Side-chain swaps in a nanobody against a Mesorhizobium DUF982 protein

The target, a DUF982 domain-containing protein from Mesorhizobium: MHWFDRVSVREIATGQTRGVNSVEAAIEEMQTWPKVGPKLRAAYPVCYGVVAGEEGFTVEQARAAFVAAAKEAKVLRAE

The starting nanobody (VHH): QVQLVETGGGLVQPGGSLRLSCTASGFISHGYLDNWVRQAPGKGLEWLSGINELIGRIYYADSVKGRFTISRDNAKNTLYLQMNSLQPDDTAVYFCAKGRILNFLLRISVSSLDYWGQGTQVTVSS

A model of the two together, with the target as the first chain:
Amino acid sequence: MHWFDRVSVREIATGQTRGVNSVEAAIEEMQTWPKVGPKLRAAYPVCYGVVAGEEGFTVEQARAAFVAAAKEAKVLRAE
Amino acid sequence: QVQLVETGGGLVQPGGSLRLSCTASGFISHGYLDNWVRQAPGKGLEWLSGINELIGRIYYADSVKGRFTISRDNAKNTLYLQMNSLQPDDTAVYFCAKGRILNFLLRISVSSLDYWGQGTQVTVSS
């Protein structure tokens, strides 16, 4: 698991807040979002690169990409 | 309901080529990898290749690298496998299948793929 500081998002299926604490959990959550905008499209290779162990990708880059994608999807919630 | 239908199998001589197609219907999340898998007579499932446009990666098993090419036409929702230089040991039932990208990254087995076609027979024989 590639842990990061919690990001809170609205879970599409339930409308409830979900705390996302890992790159793996971020990938799971992103796949539930119906629209593929530019931020979600950019987040996939970064998050994948971290989980696959590819050079040049960090957990903090993946977290930032997930936050941007969550904001684009209008599901980002404040802590 | 998701349905996957393979076409393009048949009889071909050694050294020959075939192109397999897999047409999908129904909704599948963009977080899924498209895969080709085969099963030779009396053998287990062998993963061959996978593709997803968002991660920008194409994967091949060593046994088919250089001979097979996976591709996708998003407008037709159709997955392809171009098979060249076919040999008798390529004889198998070929399946298209879809599974979550995260399961692939964690190297979870072929049996965890969520959606499968019924398969198409490829026979390589003189």

The site was mostly helical. With both chains numbered sequentially, not by an antibody scheme, the nanobody's CDR1 placed S29 and H30 by target Q31 and the loop carrying W33 and V36. CDR2 lay across target R41, Y44 and Y48 and reached target E54. From CDR3, I101 met target Y44, L102 rested on target E24, I27 and E28, and L105 on target Y48 and V51.

Binding was never measured; all structures and outcomes here are computed predictions. Each mutant was made from, and compared with, the best design so far, called the parent.

1. Under N52F+E53D+R100K, predicted binding was better, and this mutant became the parent. Binder N52 had made no lasting contact, whereas F52 set its ring against target Y44. The shorter D53 gave up a salt bridge to target R41, and K100, like the arginine, only grazed target Q31. Binder I55 also gained target P45, while L54 lost target V36. The aromatic packing may have outweighed the lost bridge, but no swap was tested alone.

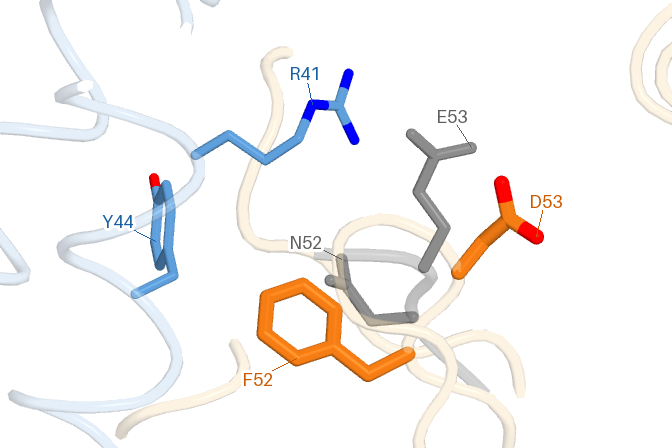
N52F and E53D beside target R41 and Y44, with old side chains gray, new ones orange and target residues blue. These views use one predicted model apiece and draw its polar contacts as dashes; a bond that most other predictions lack is treated as absent in the text.

2. Mutant H30Y+K100T+S109G had lower predicted affinity than the parent. Binder H30 had nestled among target Q31, V36, L40 and Y44, hydrogen-bonding to Y44 and the W33 backbone; tyrosine kept only the V36 contact. T100 leaned on target Q31, and position 109 stayed out of the interface. The losses at position 30 seemed the likeliest cause, though the swaps could not be separated.

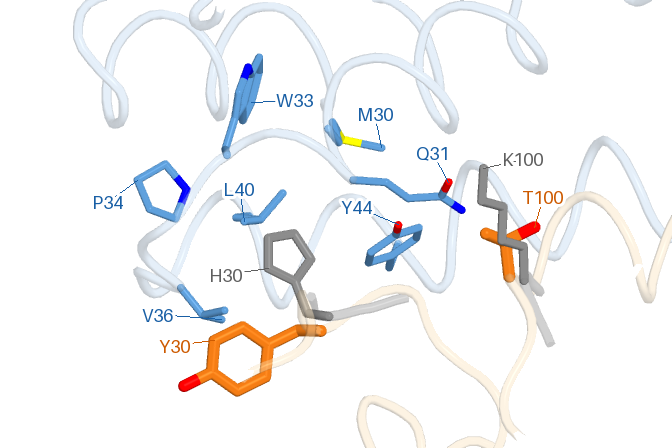
H30Y and K100T, with target residues including Q31, W33, V36 and Y44.

3. For H30N, the computed consequence was improved binding, and the swap was carried forward. Asparagine let go of target L40 but kept histidine's other contacts and added a hydrogen bond to the backbone of target M30. Its compact amide, both donor and acceptor, probably matched this stretch of accessible backbone better than a ring did.

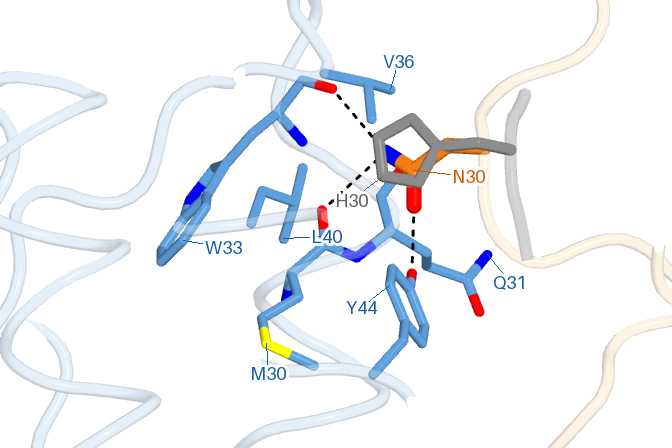
H30N among target M30, Q31, W33, V36, L40 and Y44.

4. With L54W+R57I+K100H, modelled binding was far worse, and the nanobody could not be placed reliably. In the parent, L54 had touched target Y44, K100 had touched target Q31, and R57 had lain along target Y48 while pairing with target E54. Isoleucine cannot form that salt bridge, and tryptophan may have crowded CDR2, but the blame could not be apportioned.

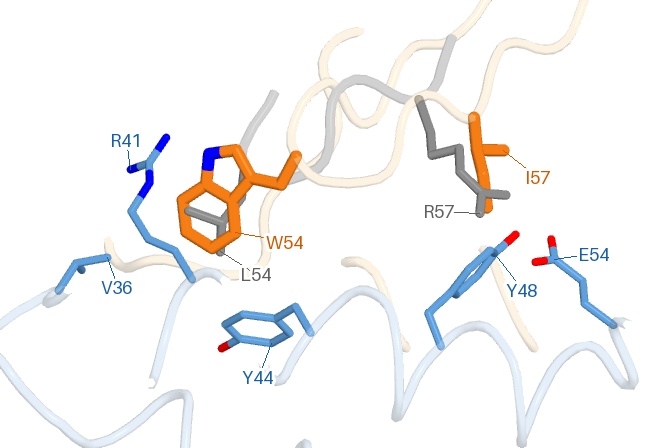
L54W and R57I with target V36, R41, Y44, Y48 and E54.

5. Mutant K100E+L102W+L105W fell far below the parent in predicted affinity, with no trustworthy binding geometry. The binder's leucines had fitted against two helical patches, L102 at target E24, I27 and E28, and L105 at target Y48, V51 and A52. Two indoles may have been too bulky, and replacing the lysine beside target Q31 with glutamate may have suited that acidic helix poorly.

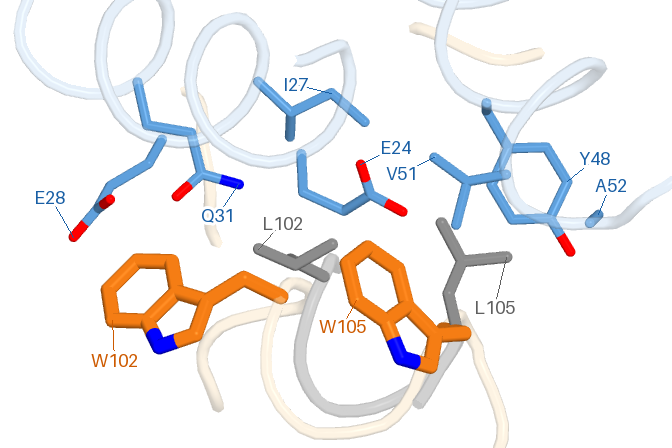
L102W and L105W, with target residues including E24, I27, E28, Y48 and V51.

6. The effect of I101Y was a large drop in predicted binding. Tyrosine contacted target Y48, as isoleucine had in the parent, but other contacts shifted. Binder F52 moved from target Y44 to Y48, R57 came off target Y48, and N30 lost its bond to the target M30 backbone, while L102 gained target V51. The larger ring apparently fitted only by unsettling the rest of the interface.

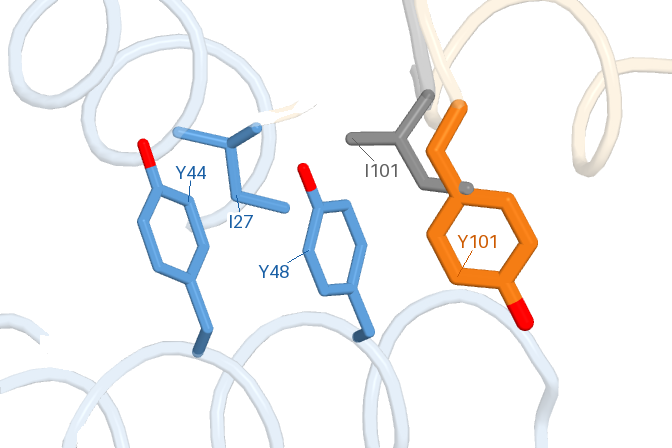
I101Y beside target I27, Y44 and Y48.

7. Under N30Y+G31N+K100T, binding was predicted to be far worse, and no dependable complex emerged. The swaps removed the amide that had bonded to target M30, W33 and Y44, put a side chain on a glycine that skimmed target Y44, and shortened the residue resting on target Q31. Y30 and T100 had now appeared together in two poorer mutants, so their effects remained entangled.

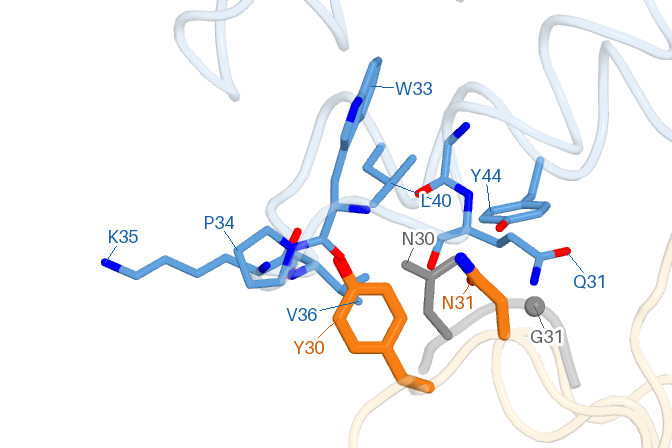
N30Y and G31N laid onto the parent's pose, with target residues including M30, Q31, W33 and Y44.

8. Mutant S112D showed lower computed affinity than the parent. Neither serine nor aspartate at this CDR3 position held a contact with the target, so the contacts offered no explanation.

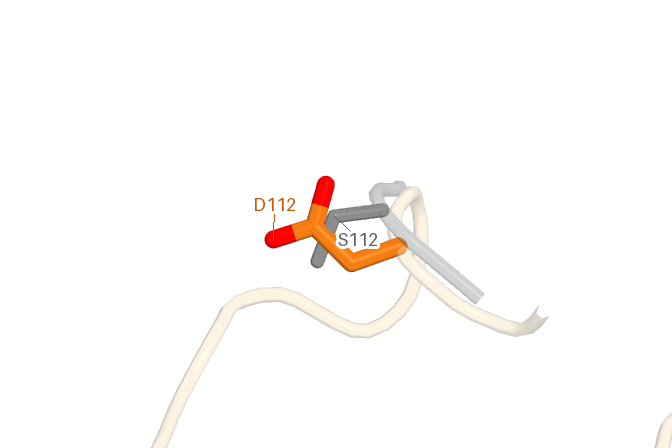
S112D, with no target residue near enough to draw.

9. For I55Y, the modelled result was much weaker binding. Isoleucine had spanned target Y44, P45 and Y48, and tyrosine kept only the last two. Target Y48 also lost its packing with binder R57 and its hydrogen bond to binder Y59. A compact, branched side chain seemed to suit the space between the target's two tyrosines, where another ring disturbed its CDR2 neighbours.

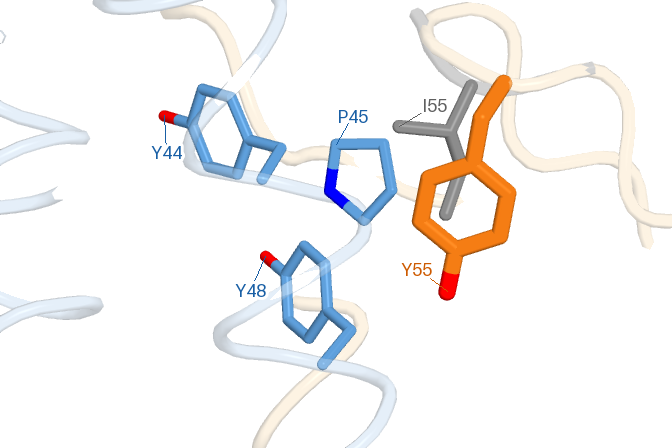
I55Y against target Y44, P45 and Y48.

10. With L54Y, predicted binding was worse. The parent's leucine had contacted only target Y44, while tyrosine reached target V36 and R41 as well. Touching more of the target was thus no guarantee of a gain. The contacts did not account for the decline, though partly burying a hydroxyl might have carried a cost.

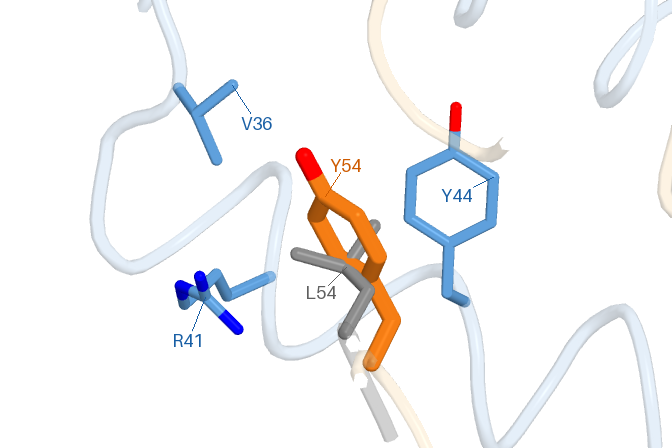
L54Y with target V36, R41 and Y44.

11. Mutant L102Y had far lower expected affinity than the parent. Leucine had covered target I27 and the flanking E24 and E28, presumably along their aliphatic stems. Tyrosine held only E28, and neighbouring binder I101 came away from target Y48. The long, flat ring probably could not settle where the branched leucine had.

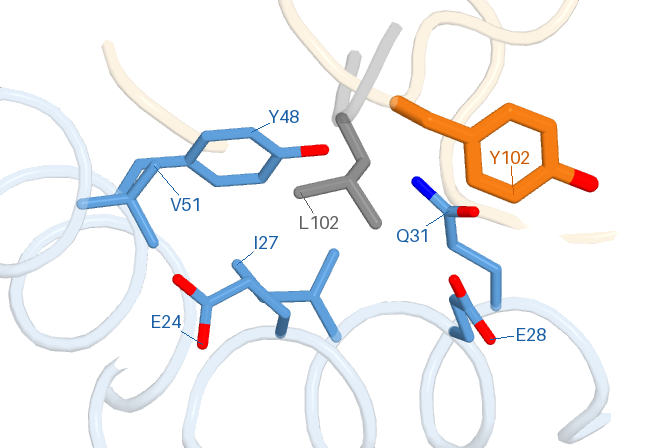
L102Y, with target residues including E24, I27, E28 and Y48.

12. The consequence of L102G was a steep fall in computed binding. Lacking a side chain, glycine left target E24, I27 and E28 uncovered, and binder L105 lost target A52. Taken with the tyrosine result, this suggested that the patch needed filling by something of about leucine's size and shape.

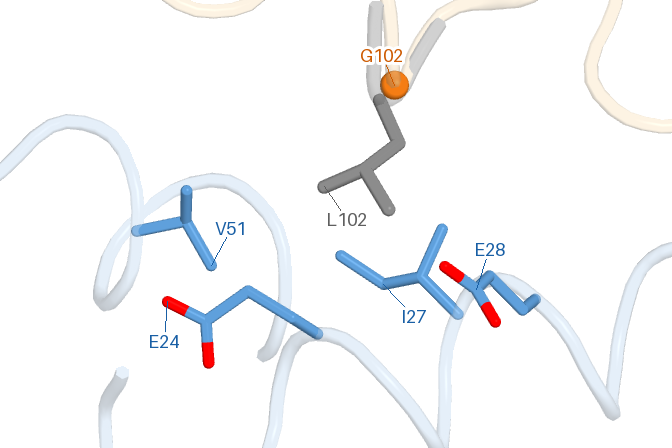
L102G with target E24, I27, E28 and V51.

13. Under S29D, modelled binding was worse. Serine had hydrogen-bonded to the backbone of target Q31, whereas aspartate merely brushed target V36. Binder F52 picked up target Y48, evidently without making up the difference. If the serine hydroxyl was donating to a backbone carbonyl, a carboxylate could not have taken its place.

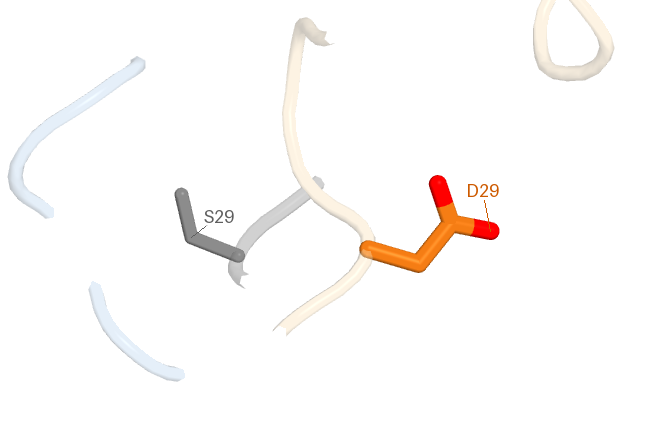
S29D, with the parent laid onto the new pose and no target residue close enough to draw.

14. Mutant F104D came out far below the parent in predicted affinity. Phenylalanine had made only glancing contact with target Y48, and aspartate made none that persisted, too small a change to explain the drop. Perhaps the ring supported the CDR3 conformation presenting L102 and L105, or a charge was poorly tolerated among those hydrophobic residues.

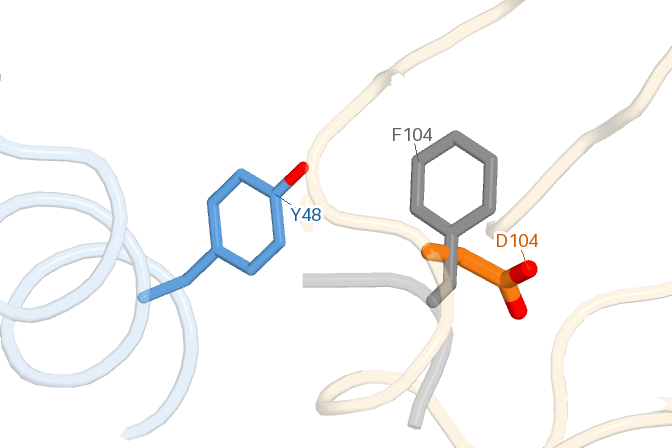
F104D beside target Y48.

15. For I108R, the prediction was improved binding, and this mutant became the parent. Neither side chain engaged the target steadily, so the contacts left the gain unexplained. Arginine might have suited an exposed CDR3 position better, or been drawn from a distance to the target's acidic residues.

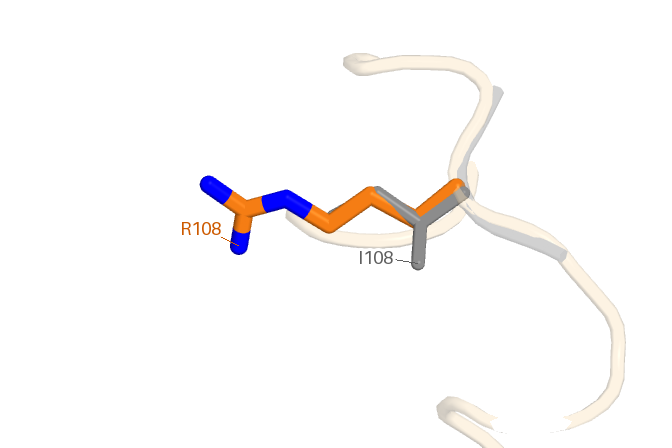
I108R, with no target residue within drawing distance.

16. With N30T+K100Y+L105F, expected binding was far worse, and the nanobody's placement became uncertain. In the parent, N30 had bonded to target Y44 and the backbone of target M30, Q31 and W33, a network threonine was probably too short to reproduce. Rings also replaced K100, against target Q31, and L105, against target Y48, V51 and A52. Any of the three swaps could have contributed.

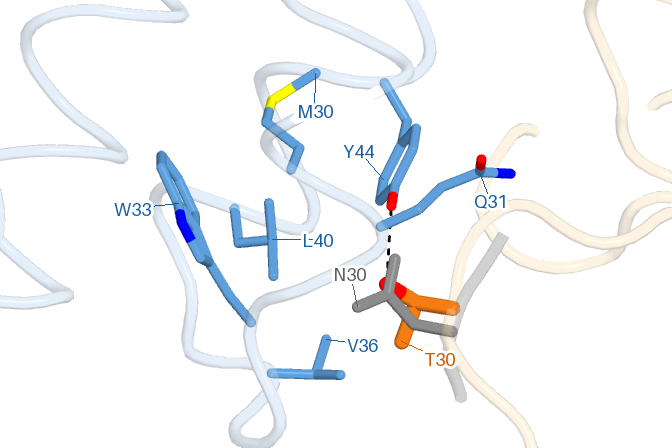
N30T among target M30, Q31, W33, V36, L40 and Y44.

The best design overall was mutant 15, carrying H30N+N52F+E53D+R100K+I108R: QVQLVETGGGLVQPGGSLRLSCTASGFISNGYLDNWVRQAPGKGLEWLSGIFDLIGRIYYADSVKGRFTISRDNAKNTLYLQMNSLQPDDTAVYFCAKGKILNFLLRRSVSSLDYWGQGTQVTVSS

It was predicted to bind far better than the starting nanobody, and its interface was modelled with confidence.

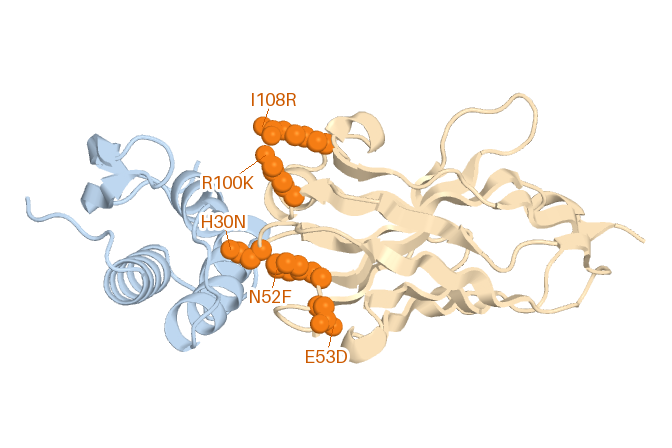
The final complex, with the target pale blue, the binder pale orange and side chains that differ from the start as orange spheres.

Against this target, the predictions favored small polar side chains in CDR1: serine at 29 to bond with target Q31, and asparagine at 30 to bond with target Y44 and the backbone of target M30, Q31 and W33. Around target Y44 and Y48 they favored a largely hydrophobic cover from binder F52, L54, I55, I101 and L105, edged by Y59 bonding to target Y48 and R57 pairing with target E54. Over target I27, leucine at binder position 102 did far better than a ring or no side chain. Outside the main contacts, phenylalanine was preferred to aspartate at 104, and arginine to isoleucine at 108.

The predictions argued against trading the binder's aliphatic contacts for rings, since tyrosine alone was a setback at 54, 55, 101 and 102. They also disfavored aspartate at 29, 104 and 112. The one new aromatic that was kept, F52, arrived alongside other swaps at a position that had previously made no lasting contact.